Student: The target is the MTTase N-terminal domain of tRNA-2-methylthio-N(6)-dimethylallyladenosine synthase from Brucella suis.

Target sequence: RKVFVKTYGCQMNVYDSQRMADSLAAEGYVATDTPDDADLVLLNTCHIREKASEKLYSALGRLRKMKDARAADGKELTIGVAGCVAQAEGQEILRRAPNVDLVIGPQTYHRLPNALARVRG

Starting nanobody sequence: EVQLVESGGGVVQPGGSLRLSCAASGFTLSTYTMYWYRQAAGIERELIAAISNGGSTNYVDSVKGRFTISRDNSENTMYLQMNSLRAEDTGLYYCARNRSPEPGIFIRGDLIWGQGTLVTVSS

Computed backbone of the complex, before any changes:
């Protein structure tokens, strides 16, 4: 399985992205440089400022088209959002972006494989 | 057993106020982000307010300035104070929590709901 991680913001987001990648590697995921061949796309952002939210929702809109195209071919694409925005707004993200399967906050990244299993099952 | 029970709904005139309660049992409410949703007839449930485990609040634009979410940790109860009510606020109001035992994980469709309390705003 392939995972594409898009990281927004400061160096602390890079650290969190590495922690998520490490957790997923233990479950057999390998990193990819493009969403085009990914089975899982994670959008990681640590900022809740309006501009960061606009970038997040713009990226989710582009991924919706990709997920819909894969569904037409009988292929799955799992889309997750990570970061501190998840603590207060996790269900709002799910409401605004119907293609998002999962939102995960920074204190629970070690549970990411378990959360993905619940999404699939 | 995790359980959420809403109360405080009723019939009010436009411009009136109501305070909704969500009594939680089977878990410590302050360790989770908690939500209020509402559902008008023929429409999907919509999120209207949230309070994080750290106490931060968030509101959709249609209720900002009129509704206030709060909690009382000693009573394990969340509240929604609704002021300046309008006819469009009519609906069934639910409190909710993520079904996941991990409070920082949100999965589509994976919520624990109360039964709801009805609010009717009629002129």
């Amino acid at each position: 399985r392939k995972v594409f991680v898009k990281t927004y913001g400061c160096q602390m987001n890079v650290y969190d992205s590495q922690r998520m990648a490490d957790s997923l590697a233990a479950e057999g995921y390998v990193a990819t440089d493009t969403p085009d061949d990914a089975d899982l796309v994670l959008l990681n952002t640590c900022h809740i400022r309006e501009k960061a939210s606009e970038k997040l929702y713009s990226a989710l809109g582009r991924l919706r088209k990709m997920k819909d195209a894969r569904a037409a071919d009988g292929k799955e694409l799992t889309i997750g959002v990570a970061g501190c925005v998840a603590q207060a707004e996790g269900q709002e993200i799910l409401r605004r972006a119907p293609n998002v399967d999962l939102v995960i906050g920074p204190q629970t990244y070690h549970r990411l494989p378990n959360a993905l299993a619940r999404v699939r099952g | 057993e995790v359980q959420l029970v809403e109360s405080g709904g009723g019939v009010v005139q436009p411009g009136g106020s109501l305070r909704l309660s969500c009594a939680a049992s089977g878990f410590t409410l302050s360790t989770y982000t908690m939500y209020w949703y509402r559902q008008a007839a023929g429409i999907e449930r919509e999120l209207i307010a949230a309070i994080s485990n750290g106490g931060s609040t968030n509101y959709v634009d249609s209720v900002k300035g009129r509704f206030t979410i709060s909690r009382d940790n000693s009573e394990n109860t969340m509240y929604l104070q609704m002021n300046s009510l309008r006819a469009e606020d009519t609906g069934l109001y639910y409190c909710a929590r993520n079904r996941s035992p991990e409070p920082g994980i949100f999965i589509r469709g994976d919520l624990i709901w109360g039964q709801g309390t009805l609010v009717t705003v009629s002129s």

All structures and binding outcomes here are computed predictions, not measurements.

Does the binder bind the target better with T33→N in CDR1? The starting design has no reliable pose to show what T33 touches.

Tutor: Yes, it is predicted to bind better, and this variant becomes the current lead. N33 rests against the target's Q87 and hydrogen-bonds to its backbone. The amide may reach a partner that threonine cannot, helping the binder settle into place.

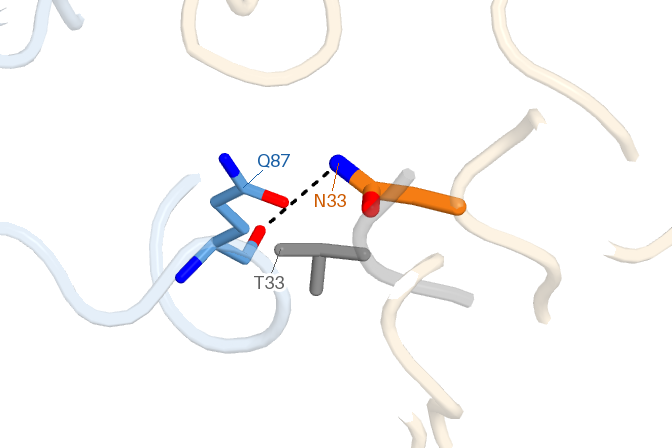
T33→N beside target Q87, with the old side chain in gray, the new one in orange and the target in blue. Only one of the repeated predictions is pictured each time, with dashes for its possible hydrogen bonds; some don't hold up in repeat predictions, and the text doesn't count them.

Student: In CDR3, F106 packs against target Q87, G90, Q91 and V103, and pairs backbones with V103. What does F106→L do to engagement?

Tutor: It probably weakens it, so F106 stays. The variant has no dependable pose, which leaves no contacts to compare. Leucine may be too small to replace the ring as an anchor.

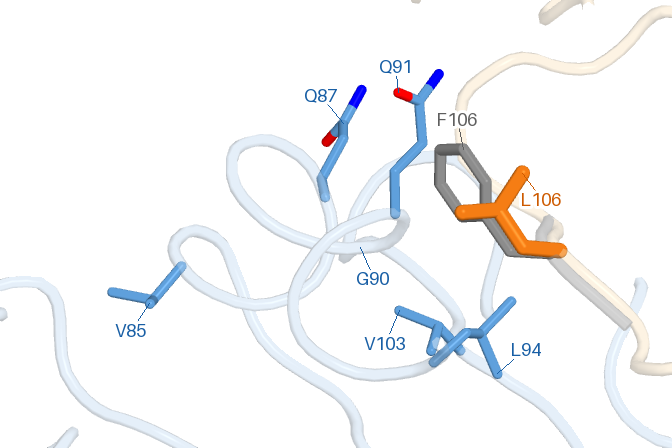
F106→L among target V85, Q87, G90, Q91, L94 and V103.

Student: E102 in CDR3 forms a salt bridge with target R111. Should E102→W go into affinity maturation?

Tutor: Yes, it is predicted to boost binding, and it joins the current lead. W102 lies against target R111 and N114, although binder I107 loses touch with target L102. A broad indole against arginine's flat charged group may be worth more than the salt bridge.

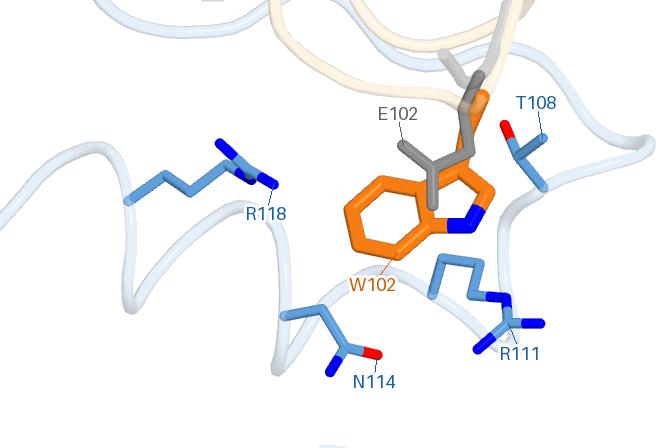
E102→W with target T108, R111, N114 and R118.

Student: Binder F106 still touches target Q87, G90, Q91 and V103. Does F106→I weaken the interaction?

Tutor: Yes, the modelled interaction weakens, and the edit is dropped. Isoleucine keeps the backbone bond to target V103 but packs against only G90 and Q91. Being hydrophobic is apparently insufficient without the ring's shape.

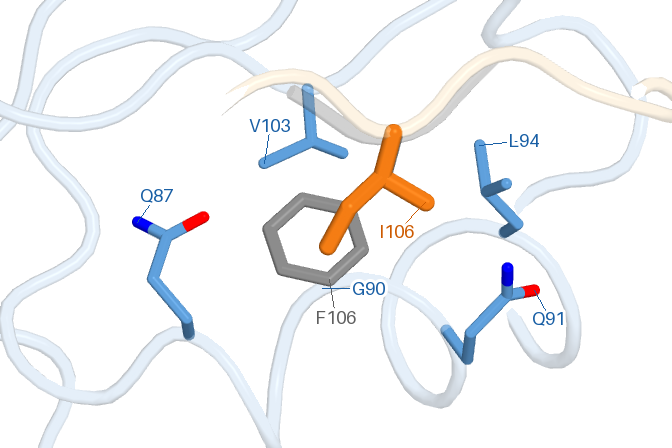
F106→I with target Q87, G90, Q91, L94 and V103.

Student: S52 in CDR2 sits against target Q87. Is binding tighter, looser or the same with S52→Q?

Tutor: Probably looser, though the prediction is uncertain, and serine stays. Q52 hydrogen-bonds to the backbone of target A88, but binder A50 loses its contact with that residue, and binder F106 loses target Q87. The longer side chain may nudge its neighbours out of place.

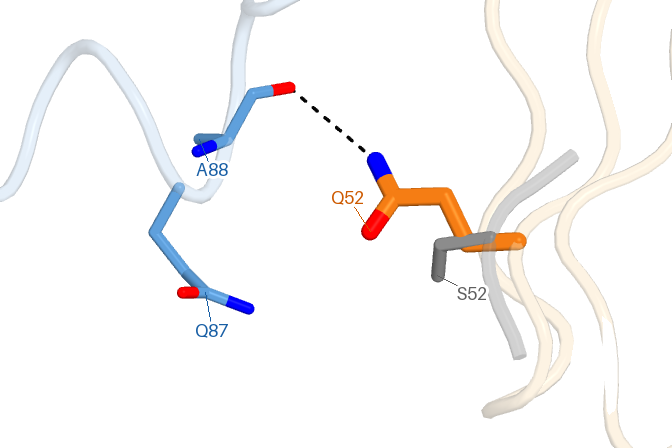
S52→Q beside target Q87 and A88.

Student: G104 in CDR3 uses its backbone to hydrogen-bond with target G105 and T108. Does the binder do better with G104→E?

Tutor: Yes, predicted binding improves, and the current lead takes the edit. E104 keeps the bond to target G105, packs against Q87, G105 and Q107, and hydrogen-bonds to the Q107 backbone. Binder F106 loses target Q91, but filling the space beside glycine with a polar side chain seems to outweigh that.

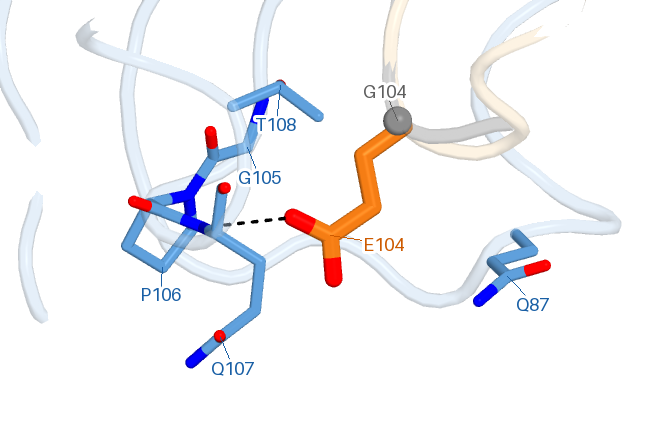
G104→E with target Q87, G105, P106, Q107 and T108.

Student: Binder F106 now rests on target Q87, G90 and V103. What do you predict for F106→I in this setting?

Tutor: Probably weaker engagement, so phenylalanine remains. I106 touches target G90, Q91 and V103 and keeps the backbone pairing, but again misses Q87. Binder N33 and N53 gain hydrogen bonds to that glutamine, apparently without making up for the ring.

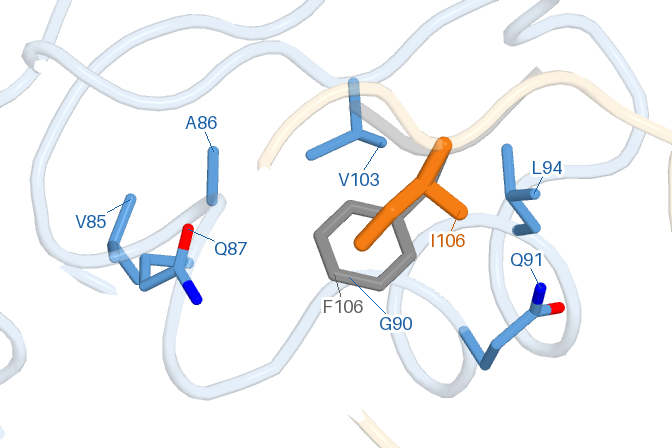
F106→I among target V85, A86, Q87, G90, Q91, L94 and V103.

Student: N58 in CDR2 contacts target A88. Does N58→V belong in the maturation round?

Tutor: No, it is expected to undermine binding. Valine still touches target A88, so the local contacts don't explain the result. Elsewhere, binder Y37, L47 and S52 lose contacts with target Q91, E92 and A88 respectively, suggesting a shift along that helix.

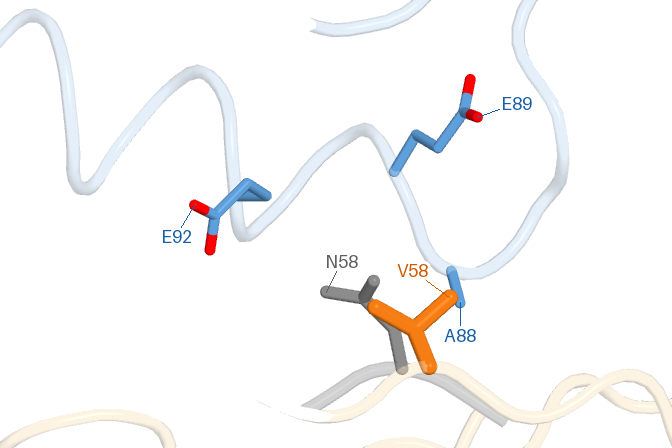
N58→V near target A88, E89 and E92.

Student: Binder N33 only grazes target Q87 in the current lead. Does N33→L weaken the interaction?

Tutor: Yes, by a large margin in the prediction, so N33 is kept. Leucine does pack against target Q87, while binder S52 and N58 both come away from target A88. A side chain unable to hydrogen-bond may be a poor neighbour for the polar groups at that glutamine.

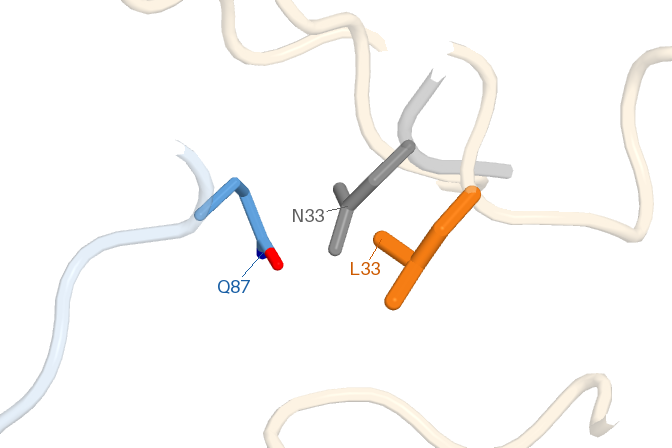
N33→L beside target Q87.

Student: What is the verdict on F106→Y, which adds a hydroxyl to the ring lying against target Q87, G90 and V103?

Tutor: Looser predicted binding, and the current lead stands. Y106 hydrogen-bonds to the backbone of target A86, packs against A86, G90, Q91 and V103, and keeps the backbone pairing. Accommodating the hydroxyl may move the ring off Q87, a contact isoleucine also lacks.

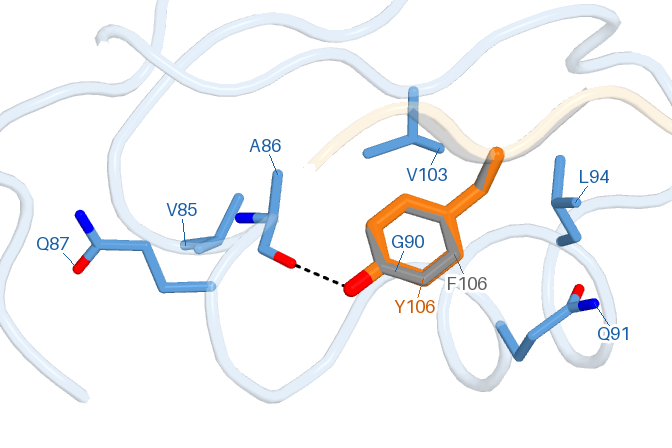
F106→Y among target V85, A86, Q87, G90, Q91, L94 and V103.

Student: A50 in CDR2 touches target A88. Is binding better with A50→M?

Tutor: No, it is predicted to be about the same, and alanine stays. Methionine also touches target A88. Binder S56 gains a hydrogen bond to target Q87 while binder S52 loses its packing, so gains and losses may cancel.

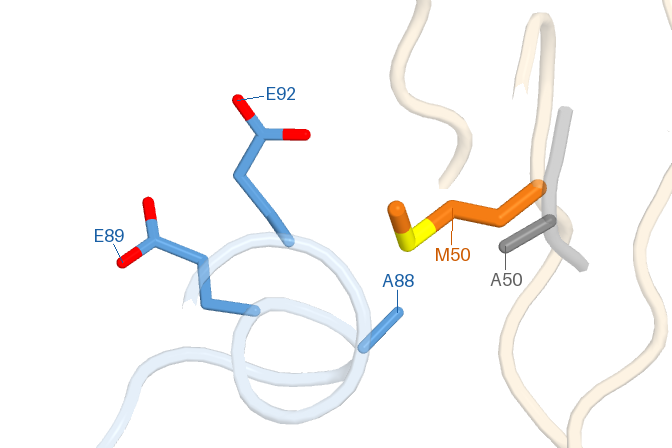
A50→M near target A88, E89 and E92.

Student: Binder E104 lies against target Q87, G105 and Q107, bonding to the backbone of the latter two. What consequence do you expect from E104→F?

Tutor: Probably much weaker engagement, so the edit is left out. F104 touches target Q87 and Q107 and keeps the backbone bond to G105, but the bond to Q107 is gone. A bulky, nonpolar ring seems ill suited to this polar stretch of loop.

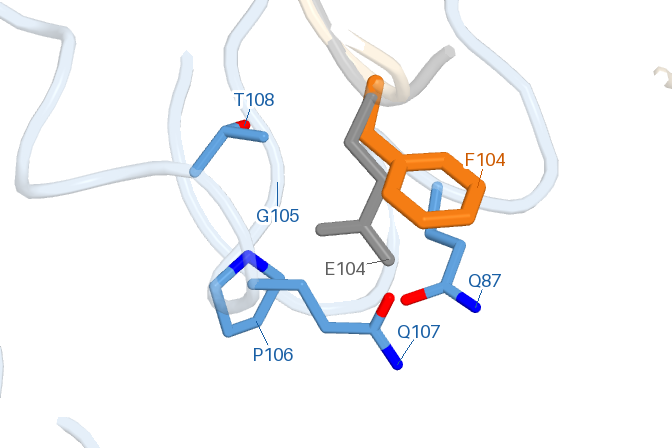
E104→F with target Q87, G105, P106, Q107 and T108.

Student: Should N33→Y go forward, replacing the asparagine that just brushes target Q87?

Tutor: No, computed binding suffers. Y33 packs against target Q87 and hydrogen-bonds to its backbone, but binder S52 loses target Q87 and A88. The ring may crowd CDR2, while its hydrogen bond could explain why it costs less than leucine.

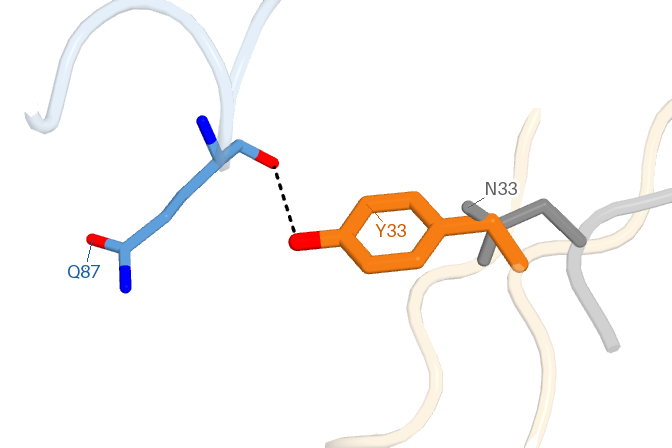
N33→Y beside target Q87.

Student: Does E104→H weaken the interaction, given the glutamate's contacts with target Q87, G105 and Q107?

Tutor: Yes, the predicted interaction is weaker, and E104 remains. Histidine keeps the backbone bond to target G105 and touches Q107, but loses the other packing and the Q107 hydrogen bond. Even a polar ring appears to fit awkwardly here.

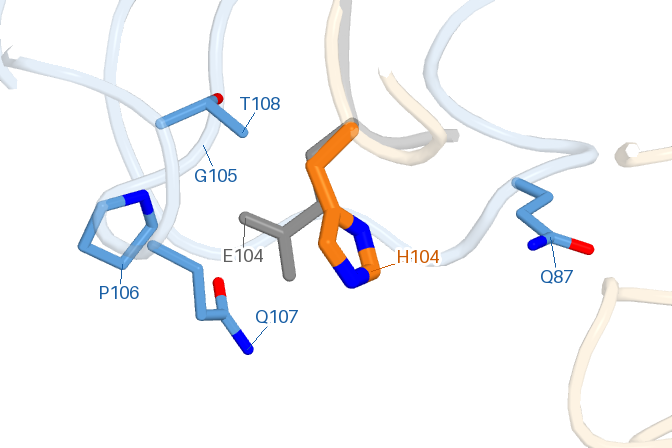
E104→H with target Q87, G105, P106, Q107 and T108.

Student: Starting from those same glutamate contacts, is E104→T tighter, looser or the same?

Tutor: About the same in the prediction, so the current lead keeps glutamate. T104 packs against target Q87 and G105, retains the backbone pairing and hydrogen-bonds to T108. This suggests that a polar side chain without a ring is enough, even with no negative charge.

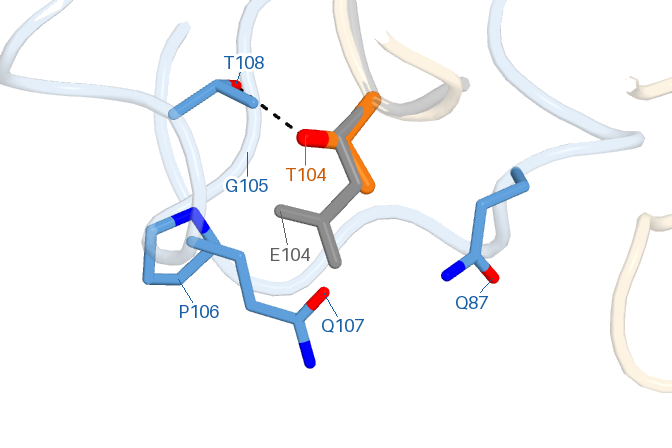
E104→T with target Q87, G105, P106, Q107 and T108.

Student: N98 in CDR3 makes only glancing contact with target Q91. Does the binder bind better with N98→D?

Tutor: Yes, slightly better as modelled, and this becomes the current lead. D98 hydrogen-bonds to target Q91, plausibly because a carboxylate is a good acceptor for glutamine's amide. Binder Y37 loses its own bond to that residue, and binder R108 stops packing against target D101, which may limit the gain.

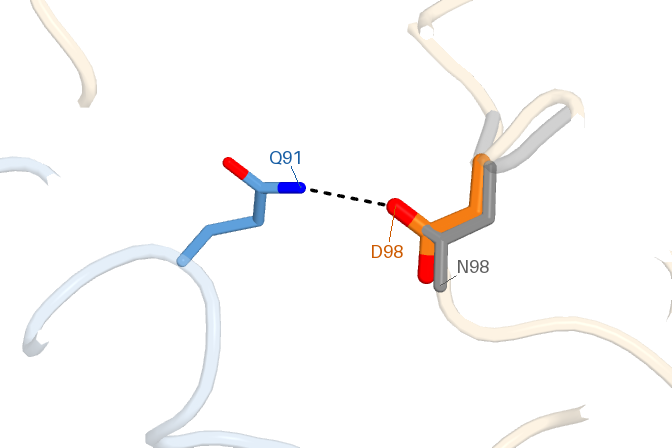
N98→D beside target Q91.

Student: Binder W102 covers target R111 and N114. How would W102→D affect engagement?

Tutor: It probably weakens it, so tryptophan stays. D102 forms a salt bridge with target R111 and touches T108, but gives up N114. Both acidic residues fall short of tryptophan here, suggesting that broad packing matters more than charge pairing.

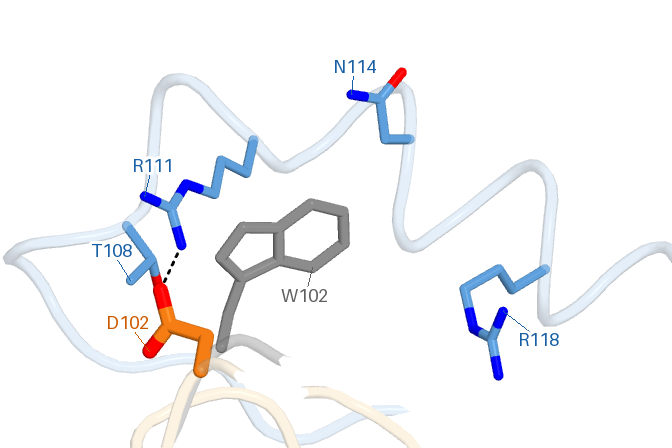
W102→D with target T108, R111, N114 and R118.

Student: R108 in CDR3 hydrogen-bonds to the backbones of target L94, A97, P98 and V100, packs against L94 and P98, and pairs backbones with D101. Should R108→V go into maturation?

Tutor: No, it is predicted to reduce binding. Valine touches target L94 and D101 and keeps the backbone pairing, but the other hydrogen bonds vanish. Arginine's reach and multiple donors probably suit the carbonyls where the target's helix gives way to a loop.

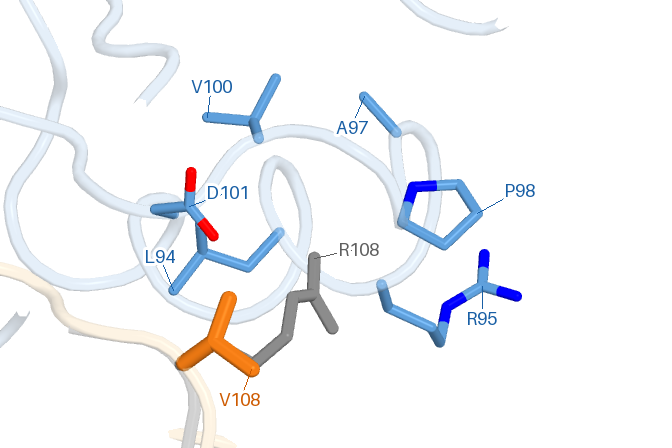
R108→V among target L94, R95, A97, P98, V100 and D101.

Student: Which design is best overall?

Tutor: The one carrying T33→N, N98→D, E102→W and G104→E. Its predicted binding is far better than the starting design's, with moderate confidence in the modelled interface.

Final sequence: EVQLVESGGGVVQPGGSLRLSCAASGFTLSTYNMYWYRQAAGIERELIAAISNGGSTNYVDSVKGRFTISRDNSENTMYLQMNSLRAEDTGLYYCARDRSPWPEIFIRGDLIWGQGTLVTVSS

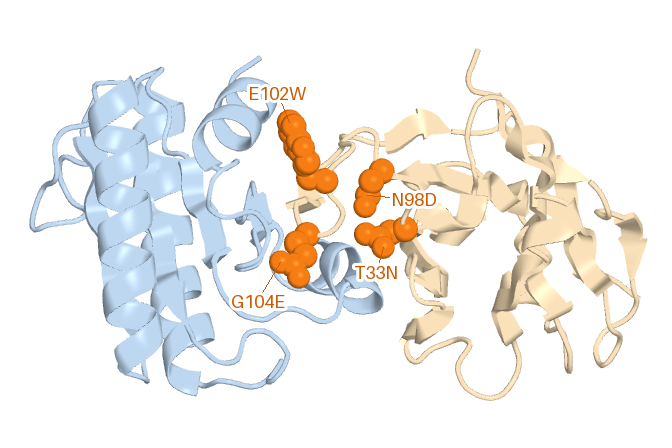
The whole final complex, with the target in pale blue, the binder in pale orange and the side chains that differ from the start as orange spheres.

Student: What does this target want from a binder?

Tutor: The predictions favor an interface carried by CDR3, whose positions 104, 106 and 108 pair backbones with target G105, V103 and D101. Weaker variants often keep that pairing, so the side chains appear to matter too. On the binder, the preferences are phenylalanine at 106, between the target's helix and strand; arginine at 108, for the backbone carbonyls; tryptophan at 102, against target R111 and N114; and glutamate or threonine at 104.

Along the target's helix, they favor binder asparagine at 33 and 58, probably a small serine at 52, and, slightly, aspartate at 98. Position 50 accepts alanine or methionine. Binder I105 and I107 add packing around target A115, and binder D110 forms a salt bridge with target R118, though no variant tests these.

The predictions argue against leucine, isoleucine or tyrosine at binder position 106, rings at 104, acids at 102, valine at 58 or 108, and tyrosine or leucine at 33. The largest predicted losses come from placing nonpolar side chains at the polar positions 33 and 104.